A helical surface that mixes acidic and basic side chains with small hydrophobic patches poses a double problem: a binder has to cover the patches without stranding the charges beside them. This site belonged to a uracil-DNA glycosylase-like domain-containing protein from Alphaproteobacteria, and the binder was a nanobody, numbered sequentially along its chain. All structures and outcomes were computed, and none was confirmed by experiment.

Target: MVTLSQTVIAFRSRIEDEAVFLDTCEGGNPGTPSNRSIWLLGIEPGWSLADEAADDEIDAEREAKLTAYAVELQLEWPFNRNAFKLLSTLNGGVPEDYREFALAARPFERGSTGYFKANLFPEPCNNVGEWDDVSATKTGFTTKDAYRSWMRKNRFRIMTKWIERCRPRLVIGTGLTHLDDFLAITGTTEKPPAHIVTVNGHAKRLHVATCGTVPVAVIPHLSGGSHGLNSNEAIALAVAHIRTELGL

Starting nanobody: QVQLQESGGGLVQAGGSLRLSCAASGRISSDLAFGWFRQAPGKEREFVAAVTGKTGNTYYADSVKGRFTISRDNAKNTVFLQMNSLKPEDTAVYYCAGFDPSGSSSSGGYIHYWGKGTQVTVSS

Modelled complex:
């Protein structure tokens, strides 16, 4: 029998503790049944964000922005700019207003209301296949698959409880490779059919279901690449479908 | 460089209406967007509504959608918040804010301007 290090025990105990779930999330407010939020869920954070948060040479103003998850900082990141385009359009506007919308509504900023941002898997990775010695030492899992299996068992149960309690008006899952994971945490037992929007010859798939605990929309990743949801036209078309399926 | 002054707050019974005004003065760019925020005692300041500078589109917090309307009069540099069907939960200090979405990163951030606030109290 292998004895777990104190680092591994601390990591796993933190994940298993429902009361500190928010400490494992990027920011915003998960909402309440009387003031419901939209949840935006990614797969995992990137290492560049984690590296900057650990940088001892960062000045005090930037450190405060990182701690607050300030919109001004978020606007530097392509994923977050596209998220703001998505949210402004979901609010009934247009993707082009994303900067003004974000600066006013302050999505995901700590202390704000209306929007919540988290990831399925809280450990940073720059790609799906990456699993380095730092991650293995911290979590006690030698492979990313073992880590993700453990998280599906332990973290997703907690996410489901928070979704049931907070009653978000929509959960948006970003990343089609994890469609089944986003469906599972929202209690969606029937896989919704794909809806296709085509932009510049590239098919973009999305899935919307209303049969689970709360509505869920699973969309392509919001950062670069020909298959991502990263243009104003693609975002507008995707949101039009989501709004139709939700009766908006 | 922009100064904001709210007015129109007061005491109103539930179900009633109020109209808040925000007079903007100083160096007002046509691209400046405006918003209304509110803060109840012991709570975080929360977004209520915004109107963009370029498109004129409006955005609302879910809790006020359908009840509140933001508008602006660019000739008078004035922003309004029409609040209908008021509830006790709407009781707060309401702040007008302005922001320039085209801000330069050379100084490390976007420019925000805040008014001093006006109290709205909704009694049951």
């Amino acid at each position: 029998m292998v004895t777990l290090s104190q680092t591994v025990i601390a990591f796993r105990s933190r994940i298993e503790d429902e009361a500190v779930f928010l400490d494992t999330c990027e920011g915003g407010n998960p909402g309440t049944p009387s003031n419901r939020s939209i949840w935006l869920l990614g797969i995992e954070p990137g290492w560049s964000l984690a590296d900057e948060a650990a940088d001892d040479e960062i000045d005090a103003e930037r450190e405060a922005k990182l701690t607050a998850y300030a919109v001004e900082l978020q606007l530097e990141w392509p994923f977050n700019r596209n998220a703001f385009k998505l949210l402004s359009t979901l609010n009934g506007g247009v993707p082009e207003d994303y900067r003004e919308f974000a600066l006013a509504a302050r999505p995901f900023e700590r202390g704000s209301t209306g929007y919540f941002k988290a990831n399925l898997f809280p450990e940073p990775c720059n790609n799906v296949g990456e699993w380095d010695d730092v991650s293995a030492t911290k979590t006690g899992f030698t492979t990313k698959d073992a880590y993700r299996s453990w998280m599906r068992k332990n973290r997703f149960r907690i996410m489901t409880k928070w979704i049931e309690r907070c009653r978000p008006r929509l959960v948006i899952g970003t990343g089609l490779t994890h469609l089944d994971d986003f469906l599972a945490i929202t209690g969606t037992t029937e896989k919704p059919p794909a809806h296709i929007v085509t932009v510049n010859g590239h098919a973009k798939r999305l899935h919307v279901a209303t049969c689970g605990t709360v509505p869920v929309a699973v969309i392509p990743h919001l950062s670069g690449g020909s298959h991502g949801l990263n243009s104003n036209e693609a975002i507008a078309l995707a949101v039009a479908h989501i709004r139709t399926e939700l009766g908006l | 460089q922009v100064q904001l002054q709210e007015s129109g707050g007061g005491l109103v019974q539930a179900g009633g209406s109020l109209r808040l005004s925000c007079a903007a003065s100083g160096r007002i760019s046509s691209d400046l967007a405006f918003g209304w925020f509110r803060q109840a005692p012991g709570k975080e300041r929360e977004f209520v509504a915004a109107v963009t500078g370029k498109t004129g589109n409006t955005y609302y917090a879910d809790s006020v959608k359908g009840r509140f309307t933001i508008s602006r009069d660019n000739a008078k540099n004035t922003v309004f918040l029409q609040m209908n069907s008021l509830k006790p939960e709407d009781t707060a200090v309401y702040y007008c804010a302005g922001f320039d979405p085209s801000g330069s990163s050379s100084s490390g951030g976007y420019i925000h301007y805040w008014g001093k606030g006006t109290q709205v109290t909704v009694s049951s």

The nanobody's CDR2 lay against target Asp97 and Glu100, its CDR3 against Arg99 and Leu103, and its framework against Ala104 and Ala105. Each variant was made from the best design so far, the parent. Mutated residues are always the binder's.

Bearing Ser102→Gln in CDR3, the binder was predicted to bind far less strongly. The serine had grazed target Arg99, whereas glutamine found no steady partner. The pose shifted and binder Thr55 stopped packing against target Asp97, suggesting that the longer side chain disturbed the wider fit.

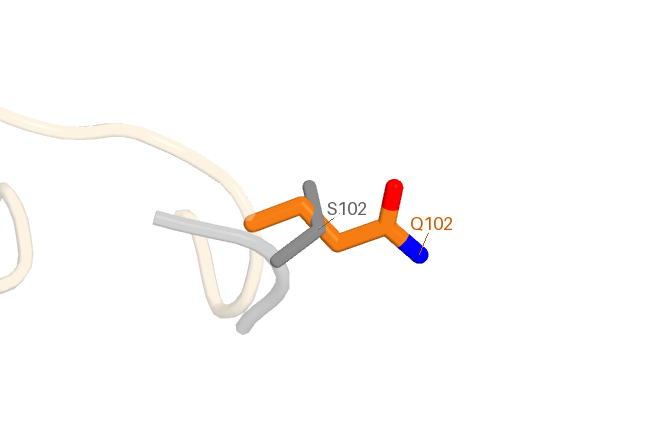
Ser102→Gln, with no target residue close enough to draw; close-ups show old side chains gray, new ones orange and target residues blue. The close-ups each come from a single predicted structure, whose polar contacts are dashed; the description keeps to bonds found in a majority of the models.

With Asp31→Thr, Thr52→Ile and Gly109→Pro, predicted binding got much worse. Asp31 in CDR1 had brushed target Glu100, Thr52 in CDR2 had rested on Asp97 and Glu100, and Gly109 in CDR3 had made no lasting contact. No reliable pose emerged, and blame could not be apportioned.

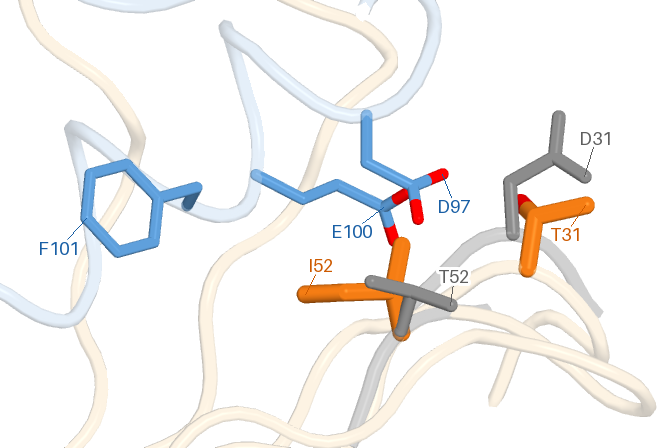
Thr52→Ile and Asp31→Thr on the parent's pose, with target Asp97, Glu100 and Phe101.

Together, Thr52→Ser, Gly53→Thr and Phe99→Tyr were a large predicted loss, with no dependable placement. Gly53 had hydrogen-bonded through its backbone to target Glu100, while Phe99 in CDR3 had covered Glu100, Leu103 and Ala104. A branched side chain at 53 or a hydroxyl against that largely nonpolar patch might each have been costly.

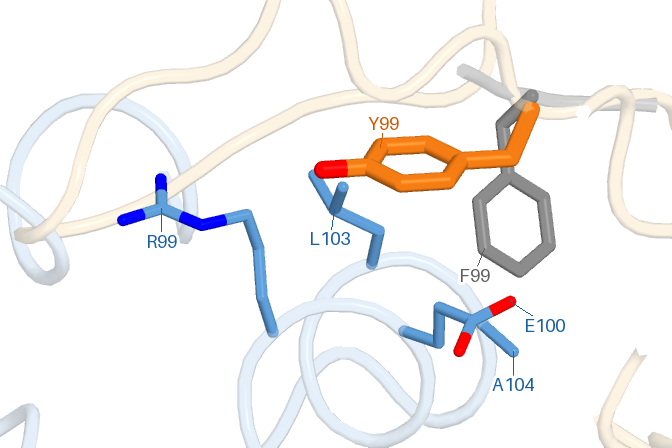
Phe99→Tyr on the parent's pose, with target Arg99, Glu100, Leu103 and Ala104.

The CDR2 variant Thr52→Ile, Gly53→Ser and Asn57→Pro performed far worse than the parent in prediction, and its position was uncertain. Asn57 had hydrogen-bonded to target Asp97. Proline cannot donate such a bond and restricts the backbone, making it one plausible culprit.

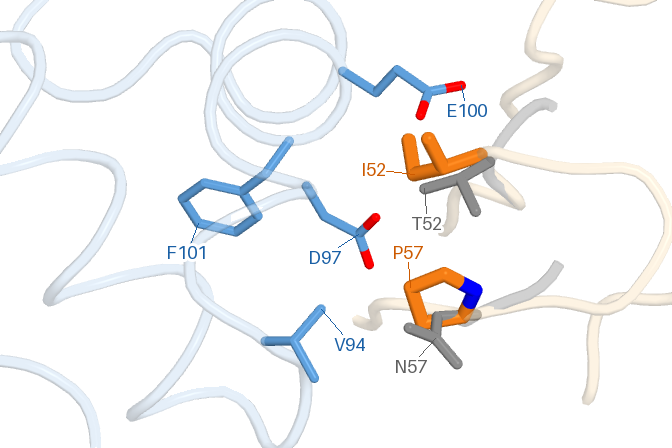
Thr52→Ile and Asn57→Pro on the parent's pose, with target Val94, Asp97, Glu100 and Phe101.

Gly109→Pro alone sharply reduced computed affinity and left no credible pose. Since the glycine had no steady target contact, the likely cause was loop shape: glycine allows backbone angles that proline forbids. This mutation could have accounted for the earlier triple that included it.

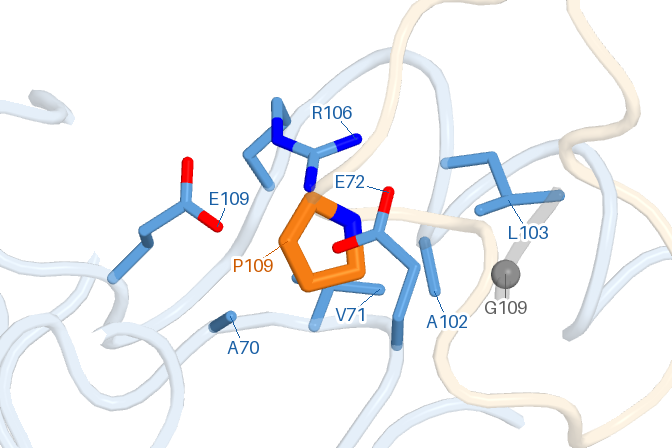
Gly109→Pro on the parent's pose, near target Glu72, Leu103 and Arg106.

The modelled interface with Thr52→Arg, Tyr59→Leu and Tyr110→Met was far poorer, with no trustworthy arrangement. Tyr59 in CDR2 had packed against target Ser88, Asn91, Gly93, Asp97 and Phe101, hydrogen-bonding to Asp97 and the Val94 backbone. Tyr110 in CDR3 had covered Glu72, Leu75 and Leu103 and bonded to Arg99. Their replacements offered neither ring nor hydroxyl, though the bulky arginine may also have interfered.

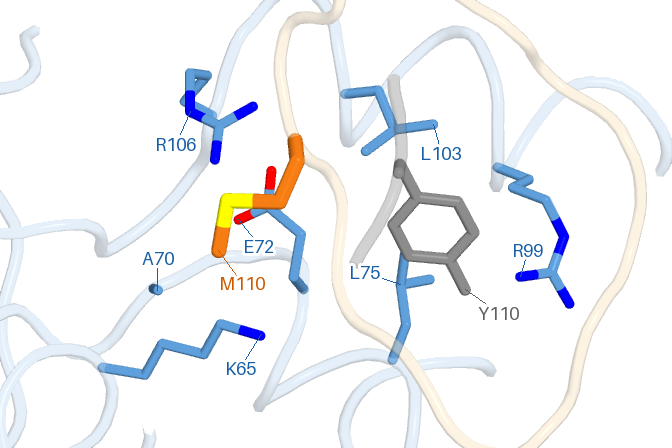
Tyr110→Met on the parent's pose, near target Glu72, Leu75, Arg99 and Leu103.

Carrying Tyr59→Asn, Gly108→Glu and Tyr110→Gln, the binder was expected to bind much more weakly, and it could not be placed reliably. Amides can hydrogen-bond but probably could not replace the tyrosines' broad packing. Gly108, which had skimmed target Glu61 and Lys65, also gained bulk and charge.

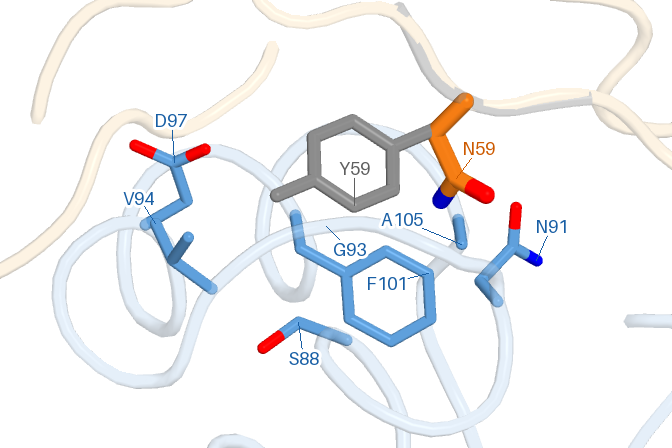
Tyr59→Asn on the parent's pose, near target Ser88, Asn91, Asp97 and Phe101.

As for Thr52→Ile, Gly53→Ile and Tyr59→Phe, predicted binding fell steeply, without a convincing pose. Phenylalanine kept the ring but lacked the hydroxyl for bonding to target Asp97. Isoleucine at 53 might equally have crowded the loop against Glu100.

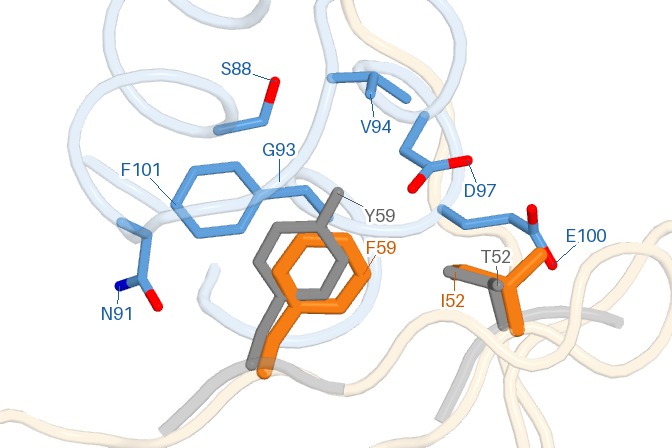
Tyr59→Phe and Thr52→Ile on the parent's pose, near target Val94, Asp97, Glu100 and Phe101.

Asp31→Thr, Ala33→Ser and Thr52→Ile amounted to a predicted gain, and this variant became the parent. Ile52 packed on target Asp97 and Glu100 as threonine had, so it was tolerable despite its earlier company. In CDR1, Thr31 made no steady contact and Ser33 only grazed Glu100, where alanine had packed. Binder Gly53 lost its bond to Glu100. Removing a negative charge near that glutamate may have helped, but no mutation was isolated.

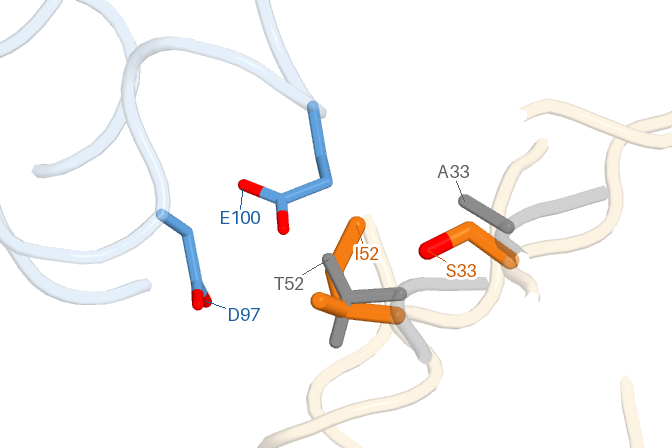
Thr52→Ile and Ala33→Ser, with target Asp97 and Glu100.

The CDR3 variant Pro101→Val, Ile111→His and His112→Arg outperformed its parent in prediction and replaced it. The contacts did not explain why. Val101 touched only target Glu100, where proline had also reached Arg99 and Leu103. Position 111 still had no steady partner, and position 112, which had brushed Leu103 and Arg106, now held a positive charge near the latter. Binder Asn57 gained packing on target Gly93, but hydrogen bonds to target Asn91 and Val94 disappeared.

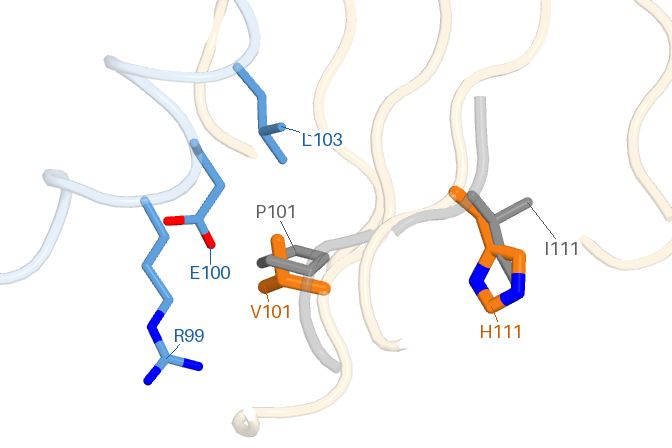
Pro101→Val and Ile111→His, with target Arg99, Glu100 and Leu103.

Tyr59→Phe, Val101→Asn and Tyr110→Lys greatly lowered computed affinity, leaving the pose unresolved. Position 59 again lost the hydroxyl that served target Asp97, and a polar amide replaced the valine against Glu100. Lysine put a positive charge where Tyr110 had lain on Leu75, Leu103 and the positive Arg99. Any of these could have contributed.

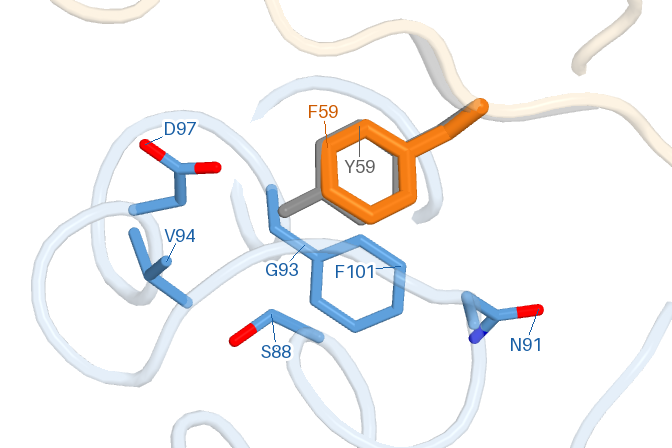
Tyr59→Phe on the parent's pose, near target Ser88, Val94, Asp97 and Phe101.

With Leu32→Ile in CDR1, the modelled interface improved, and the mutation was carried forward. Neither residue steadily touched the target, yet binder Tyr110 gained packing and a hydrogen bond with target Glu72. The differently branched side chain may have helped indirectly, by adjusting how CDR3 sat.

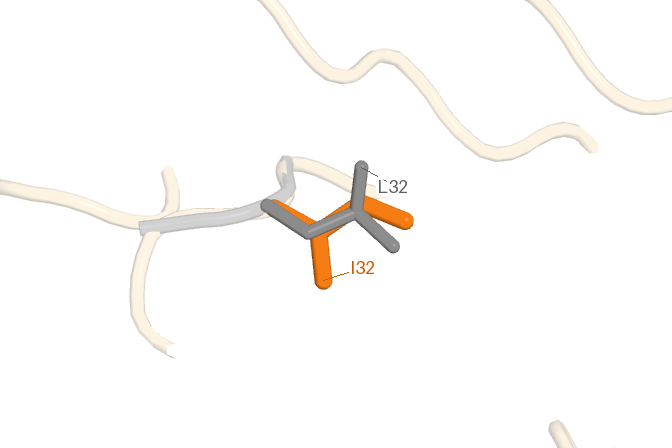
Leu32→Ile, with no target residue close enough to draw.

Bearing Thr55→Leu in CDR2, the binder was predicted to hold the target far less tightly. Threonine had both packed against and hydrogen-bonded to target Asp97. Leucine merely grazed Glu16, in a different pose. This single mutation suggested that Asp97 needed a small hydrogen-bond donor here.

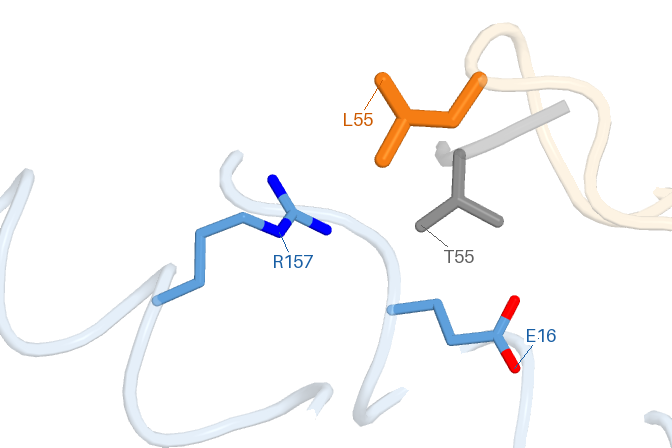
Thr55→Leu, with the parent laid onto the new pose, near target Glu16 and Arg157.

When it came to Ile52→His, Val101→His and Arg112→Trp, expected binding dropped sharply and no firm pose remained. Ile52 had fitted against target Asp97 and Glu100, and Val101 against Arg99 and Glu100, where rings may have fitted poorly. Tryptophan removed the like charge beside Arg106, but any benefit was hidden.

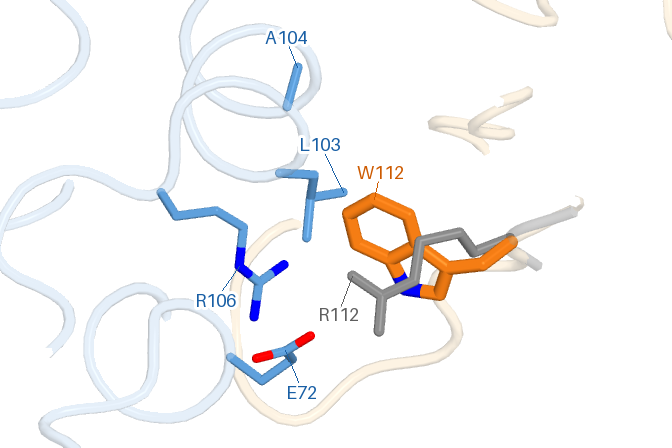
Arg112→Trp on the parent's pose, with target Glu72, Leu103, Ala104 and Arg106.

The best design overall combined Asp31→Thr, Leu32→Ile, Ala33→Ser, Thr52→Ile, Pro101→Val, Ile111→His and His112→Arg. It was predicted to bind far better than the start, with a confidently modelled interface.

Final nanobody: QVQLQESGGGLVQAGGSLRLSCAASGRISSTISFGWFRQAPGKEREFVAAVIGKTGNTYYADSVKGRFTISRDNAKNTVFLQMNSLKPEDTAVYYCAGFDVSGSSSSGGYHRYWGKGTQVTVSS

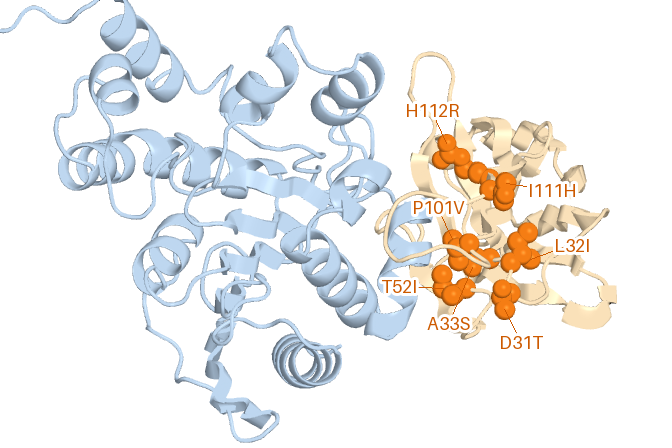
The final complex, with the target pale blue, the binder pale orange and side chains that differ from the start as orange spheres.

The predictions favored surrounding target Asp97 with hydrogen-bond donors at binder Thr55, Asn57 and Tyr59, with compact, branched Ile52 and Val101 against Glu100. Binder Phe37, Phe47 and Phe99 covered the nonpolar stretch from target Leu103 to Ala105, and binder Asp62 paired with target Arg36. In CDR3, the backbones of Ser105, Gly108 and Gly109 hydrogen-bonded to target Arg99, while Tyr110 packed on Leu103 and bonded to Glu72 and Arg106. Isoleucine was preferred to leucine at 32, just outside the interface.

The clearest things to avoid were leucine at 55, glutamine at 102 and proline at 109. Replacing Gly53, Tyr59 or Tyr110 also always fared badly, though only alongside other mutations. On balance, the predictions favored keeping the donors, aromatic rings and loop glycines while making modest changes around them.